The target is MOK, a eukaryotic protein kinase, and the sequence used here may cover only one domain of it. The binding site combines loops with neighbouring helices and strand residues, and the binder is a nanobody.

Target sequence: MKNYKAIGKIGEGTFSEVMKMQSLRDGNYYACKQMKQRFESIEQVNNLREIQALRRLNPHPNILMLHEVVFDRKSGSLALICELMDMNIYELIRGRRYPLSEKKIMHYMYQLCKSLDHIHRNGIFHRDVKPENILIKVVKNGLFNKCHQHN

Starting nanobody: QVQLQESGGGLVQPGGSLRLSCAASGFTVSDYNMSWVRQAPGEGREWVSSIFIVGNTTYYDDSVKGRFTIARDNVKNTLYLLMDSLKSDDTAVYYCTTLVDGTGGVPLRMVWGQGTQVTVSS

Predicted complex (target, then binder):
């Protein structure tokens, strides 16, 4: 990617690979969701459900923020440059010696409810609420989670 | 050409007020979801507030609820952030931002202004 420096792989799913990237323009770090499918045209990309959902839902504190879409017309490569999160909720709970406190659980559930409320108010029904789609970022006053719109 | 230009920052005492402006060109502010984002020195970007076209709905980070108000003026094509009861923790560069179509027909790109400095100091 022309304006980004690859730092390392941070995840992989059935339809995409996620890389940590540093912007050469602003020095900030981003998550690059590289789609495995190739696309024939900008029109096909614009009609993707995920692209349409990102347009309708962003920006919102409990929805993963999109920085830009990168499409290479020659190769058909599509990547979504999103804000970098520290982990998903599955990774947060995996390998813990002790369970999350009740206070932290209630905090995450409150944030999740805020994201679902926003999604529903904008006419979108999220059918794949699972730990992998609940992303966590460490902020000044605790942990902050965002729901990634999938499909 | 889409451009965003922030203004209205400055030095203010704790408890004071400021109004930030974001003048937009190349698009109509009422047609896009728009946000304020801030960044303090040595820290990452922190979302502050958004206004959405659906229902003209406003959203605020918990740290600014009840103190900040996001609004837009469609006649002046300008987004505002009204900041009351300012605290030292509000010191940051404030940016307005929106998602727009990119050059050459690329679907989405986040556009940022240059930012305006807000300093809250006694």

Residues are numbered sequentially along each chain, not by an antibody scheme. The site centres on the target's stretch from Arg55 to Val69, flanked by Ile42, Asn46, Arg73 and His118. All structures and binding outcomes here are computed, and none has been measured. Each variant adds one mutation to the template, the best design so far, and is set aside unless it improves on it.

## Position 105: isoleucine

What does G105I, in CDR3, do to the starting design? The variant is far inferior by the score. Glycine only grazes the target's Ile42 and Arg73, and with isoleucine the nanobody cannot be placed reliably. A side chain branched near the backbone may restrict the loop's shape.

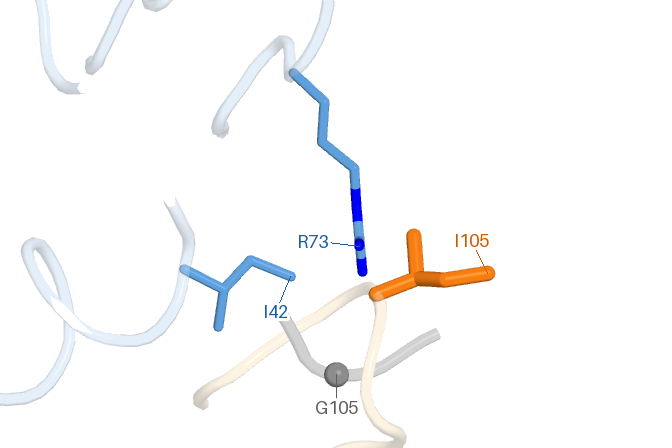
G105I is shown with the old residue in gray, the new one in orange, and the target's Ile42 and Arg73 in blue. Here and below, any dashes link polar atoms that lie close in one sampled model; only those that persist from model to model count as bonds in the text.

## Position 107: asparagine

How does P107N fare in the same loop? It is predicted to be strongly deleterious. Proline rests against the target's Val69, whereas the variant has no dependable binding geometry. Asparagine probably sacrifices both nonpolar contact and loop stiffness.

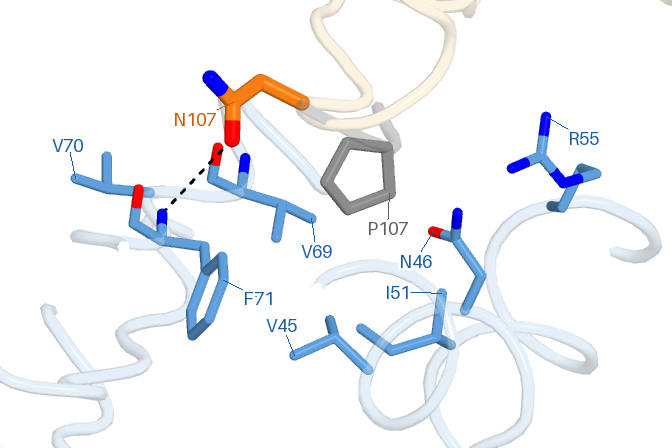
P107N is shown with target residues including Val45, Val69 and Phe71.

## Position 33: tryptophan

What follows from N33W in CDR1? This variant is expected to be a much weaker binder. Asparagine hydrogen-bonds to the backbone of the target's Asn58, and no credible complex emerges with tryptophan. The bulky ring may not fit where a small polar group meets the backbone.

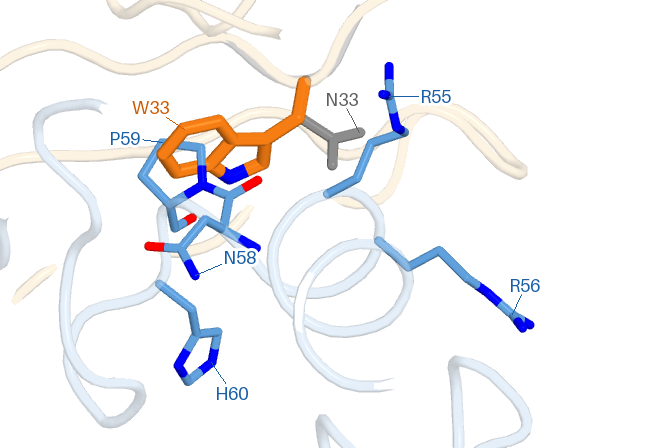
N33W appears beside the target's Arg55, Asn58 and Pro59.

## Position 99: alanine

What happens when L99A shortens a CDR3 side chain? The nanobody is predicted to bind far more weakly. Leucine lies against the target's Asn58 and Leu66. Alanine is probably too short to fill that space, and the variant's placement is uncertain.

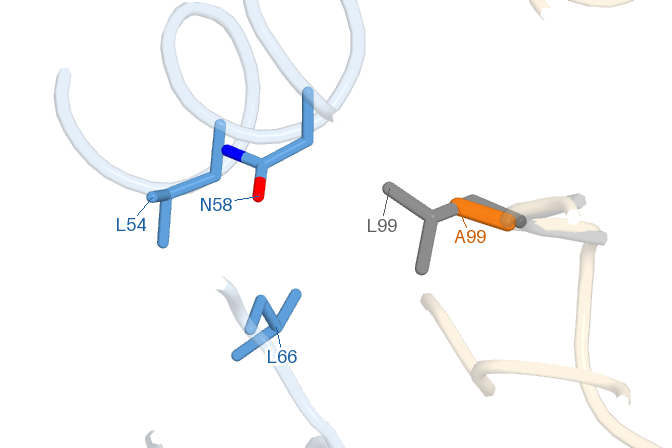
L99A is shown with the target's Leu54, Asn58 and Leu66.

## Position 108: tyrosine

How does CDR3 respond to L108Y? The mutation is predicted to be highly deleterious. Leucine contacts the target's Arg55 and Leu66 while its backbone hydrogen-bonds to that of Val69. Tyrosine yields no trustworthy arrangement, perhaps because its rigid ring crowds this close approach.

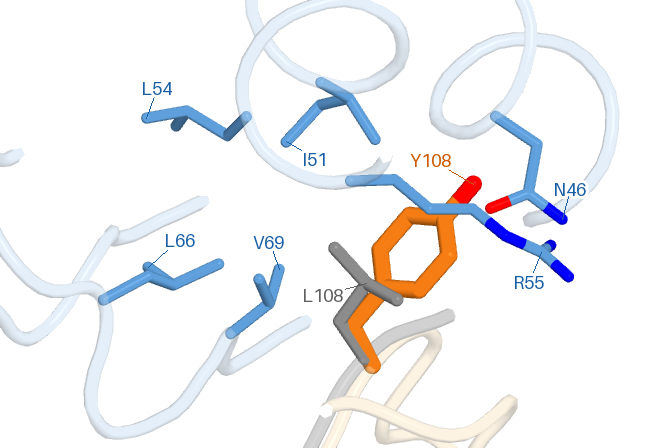
L108Y appears among the target's Arg55, Leu66 and Val69.

## Position 110: tryptophan

And M110W, further along CDR3? It is superior by the score and becomes the template. Methionine touches the target's Met65 and His67, with a backbone hydrogen bond to the latter. Tryptophan instead covers the target's Asn58, Pro59 and Met65 and hydrogen-bonds to the backbone of Leu66. Its broad ring seems to outweigh losses elsewhere, including the bond from binder Leu108 to target Val69.

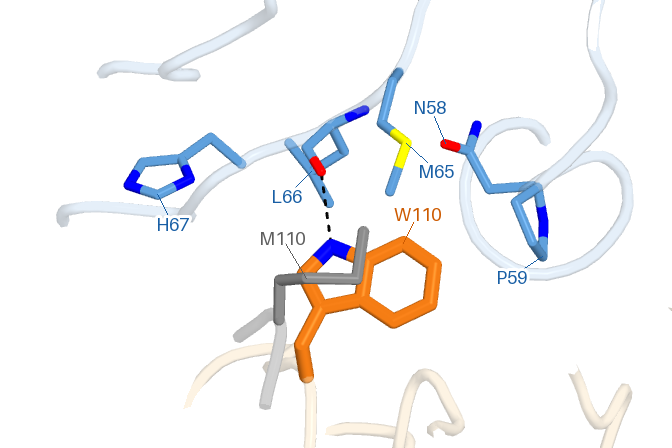
M110W is shown with the target's Asn58, Pro59, Met65, Leu66 and His67.

## Position 52: threonine

What is the effect of F52T in CDR2? The variant is expected to be a weaker binder. Phenylalanine lies against the target's Leu57, Asn58 and His118, while threonine only brushes His118, probably for lack of reach. Binder Tyr59 also loses its hydrogen bond to that histidine.

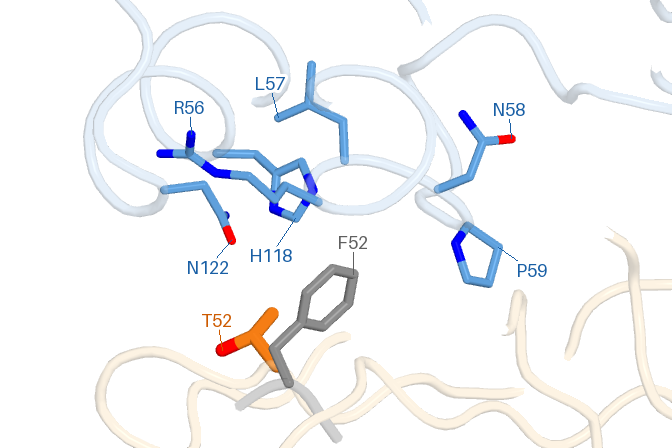
F52T appears near the target's Leu57, Asn58 and His118.

## Position 108: phenylalanine

Where does L108F leave the design? It is far inferior by the score. The template's leucine leans on the target's Arg55, but phenylalanine gives no reliable complex. Since tyrosine behaves alike, the likely obstacle is the ring rather than the hydroxyl.

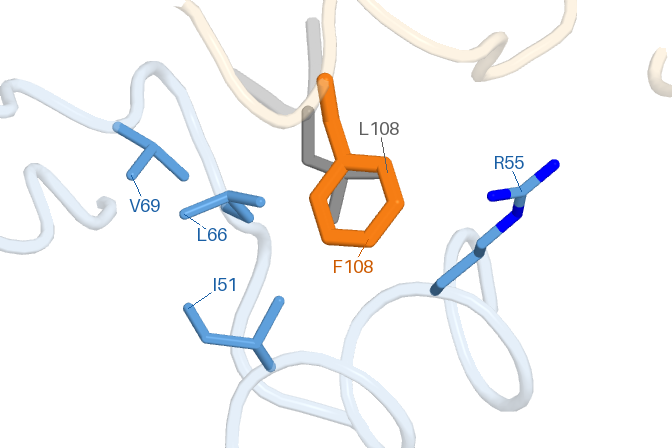
L108F is shown with the target's Ile51, Arg55, Leu66 and Val69.

## Position 105: leucine

How does G105L compare with the template? It is predicted to bind more weakly. Both residues make a backbone hydrogen bond to the target's Arg73, but binder Gly102 loses its bond to target Asn46. Together with the isoleucine result, this suggests that the loop benefits from glycine's flexibility.

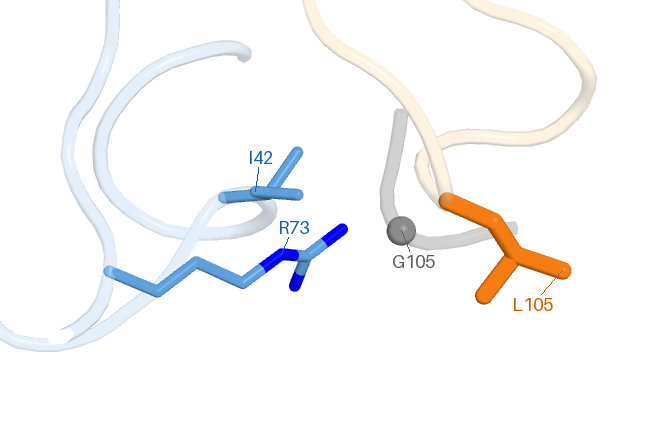
G105L appears beside the target's Ile42 and Arg73.

## Position 106: methionine

What about V106M, next door? The mutation is predicted to be neutral, so valine stays. Either residue hydrogen-bonds through its backbone to the target's Asn46, which may explain why this side-chain swap matters little.

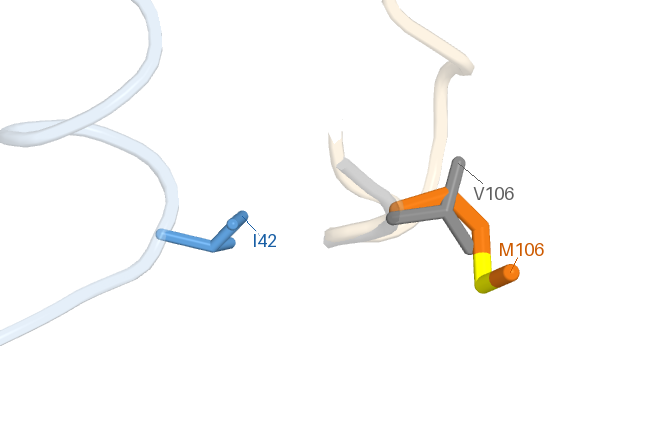
V106M is shown near the target's Ile42.

## Position 52: tyrosine

What comes of adding a hydroxyl with F52Y? The variant is predicted to bind more tightly and becomes the template. The ring keeps its contact with the target's His118, trading those with Leu57 and Asn58 for a hydrogen bond to the backbone of Pro59. Binder Asn33 regains its bond to target Asn58, though binder Tyr59 loses its bond to His118. An aromatic ring with a polar tip appears to suit this exposed backbone.

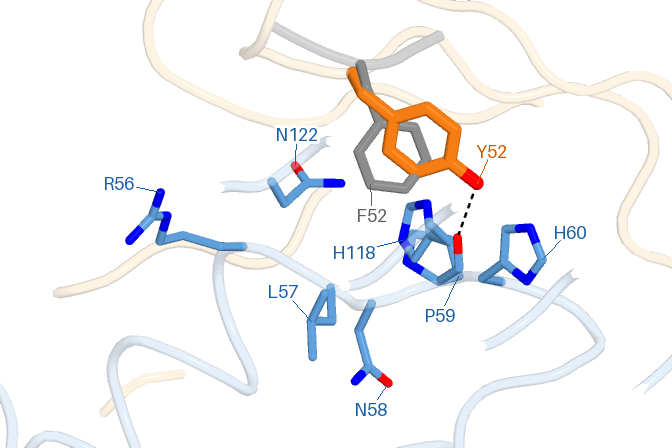
F52Y appears with the target's Leu57, Asn58, Pro59 and His118.

## Position 110: isoleucine

What does W110I do in CDR3? It is predicted to be strongly deleterious. Isoleucine keeps the contacts with the target's Met65 and His67 and forms a backbone bond to His67, but loses tryptophan's hold on Asn58, Pro59 and the Leu66 backbone. The nanobody shifts, plausibly because the smaller side chain cannot span this surface.

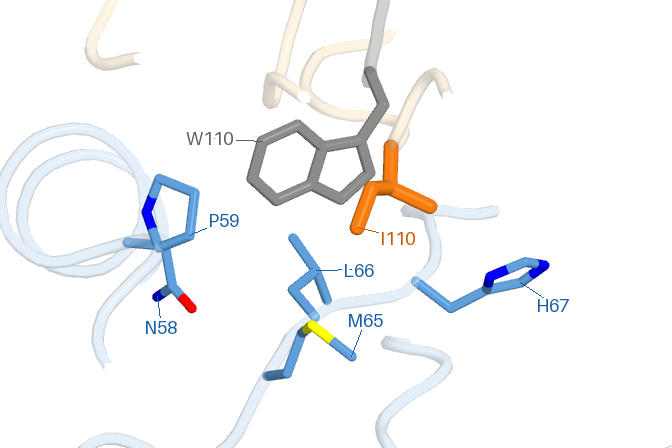
W110I is shown with the target's Asn58, Pro59, Met65, Leu66 and His67.

## Position 110: proline

How does W110P fare? A much weaker binder is expected. Tryptophan bridges the target's Pro59 and His67, whereas proline leaves the binding mode unresolved. It removes the large ring and the backbone NH, and may also bend the loop.

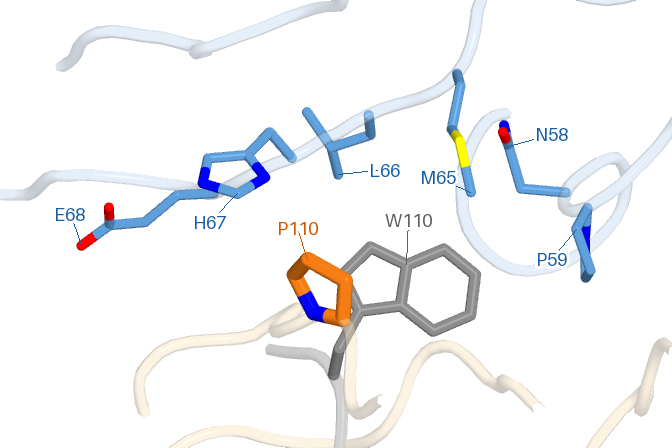
W110P appears among target residues including Pro59, Leu66 and His67.

## Position 59: histidine

What does Y59H bring to CDR2? It is predicted to be beneficial and joins the template. Tyrosine touches the target's Pro61, and histidine touches both His60 and Pro61, so the smaller ring may fit this loop more closely. Elsewhere, binder Gly105 gains a backbone bond to target Arg73, while binder Asp101 loses its salt bridge to target Arg55.

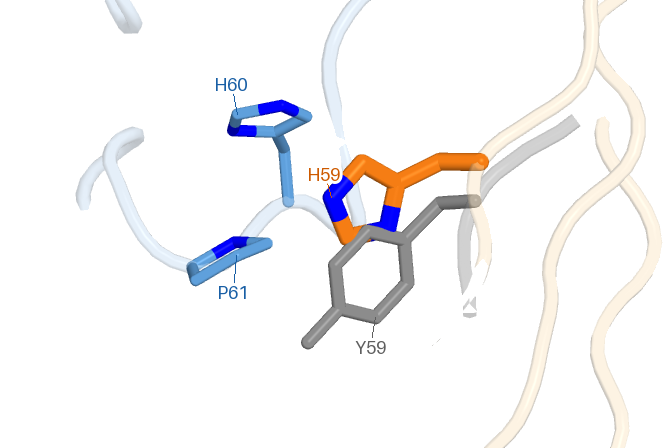
Y59H is shown beside the target's His60 and Pro61.

## Position 35: phenylalanine

What results from S35F in CDR1? The variant is far inferior by the score. Serine only skims the target's Pro59, and phenylalanine produces no convincing complex. A light contact need not mean spare room, and the ring may collide with either protein.

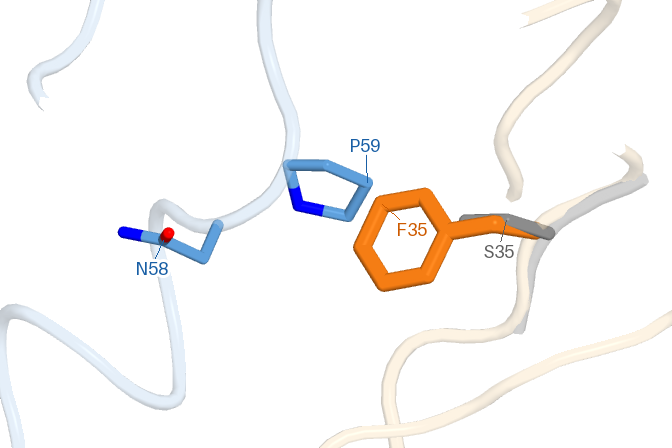
S35F appears near the target's Asn58 and Pro59.

## Position 107: isoleucine

How does CDR3 take P107I? It is about level by the score, so proline stays. Proline contacts the target's Ile42 and Val69, while isoleucine meets Val45, Val69 and Phe71 and pairs with the Val69 backbone. Binder Asp101 regains its salt bridge, but binder Asp31 and Tyr32 lose contact with target Arg55. The gains and losses may cancel.

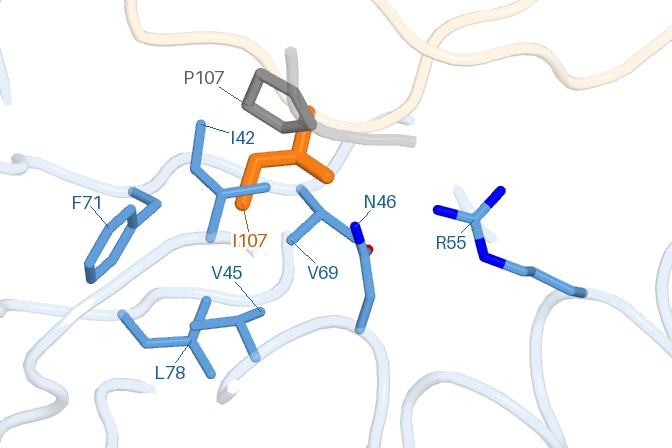
P107I is shown with the target's Ile42, Val45, Val69 and Phe71.

## The resulting design

The best design carries M110W, F52Y and Y59H. It is far superior to the start by the score, and its interface is predicted with confidence.

Final nanobody: QVQLQESGGGLVQPGGSLRLSCAASGFTVSDYNMSWVRQAPGEGREWVSSIYIVGNTTHYDDSVKGRFTIARDNVKNTLYLLMDSLKSDDTAVYYCTTLVDGTGGVPLRWVWGQGTQVTVSS

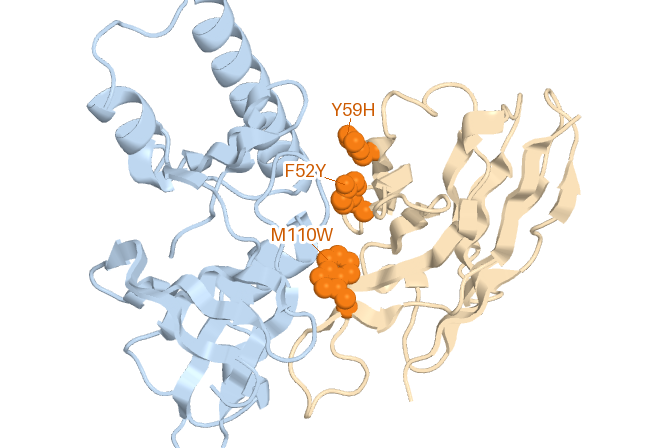
The whole complex shows the target in pale blue and the binder in pale orange, with the mutated side chains as orange spheres.

## What this target wants

The predictions favor a binder that surrounds the target's loop from Asn58 to Pro61 with rings and hydrogen-bonds to the exposed backbone nearby. Binder position 110 does best with broad tryptophan, 52 with hydroxyl-bearing tyrosine, and 59 with compact histidine. Small, polar Asn33 complements them by bonding to the target backbone at Arg55, Arg56 and Asn58.

In CDR3, the predictions favor leucine at 99 and 108, against the target's Leu66 and Arg55 respectively, and glycine at 105. Position 107 accepts nonpolar proline or isoleucine, and 106 accepts valine or methionine. The changes they disfavor are aromatic bulk at 33, 35 or 108, large aliphatic side chains at 105, asparagine at 107, and smaller side chains at 52, 99 or 110.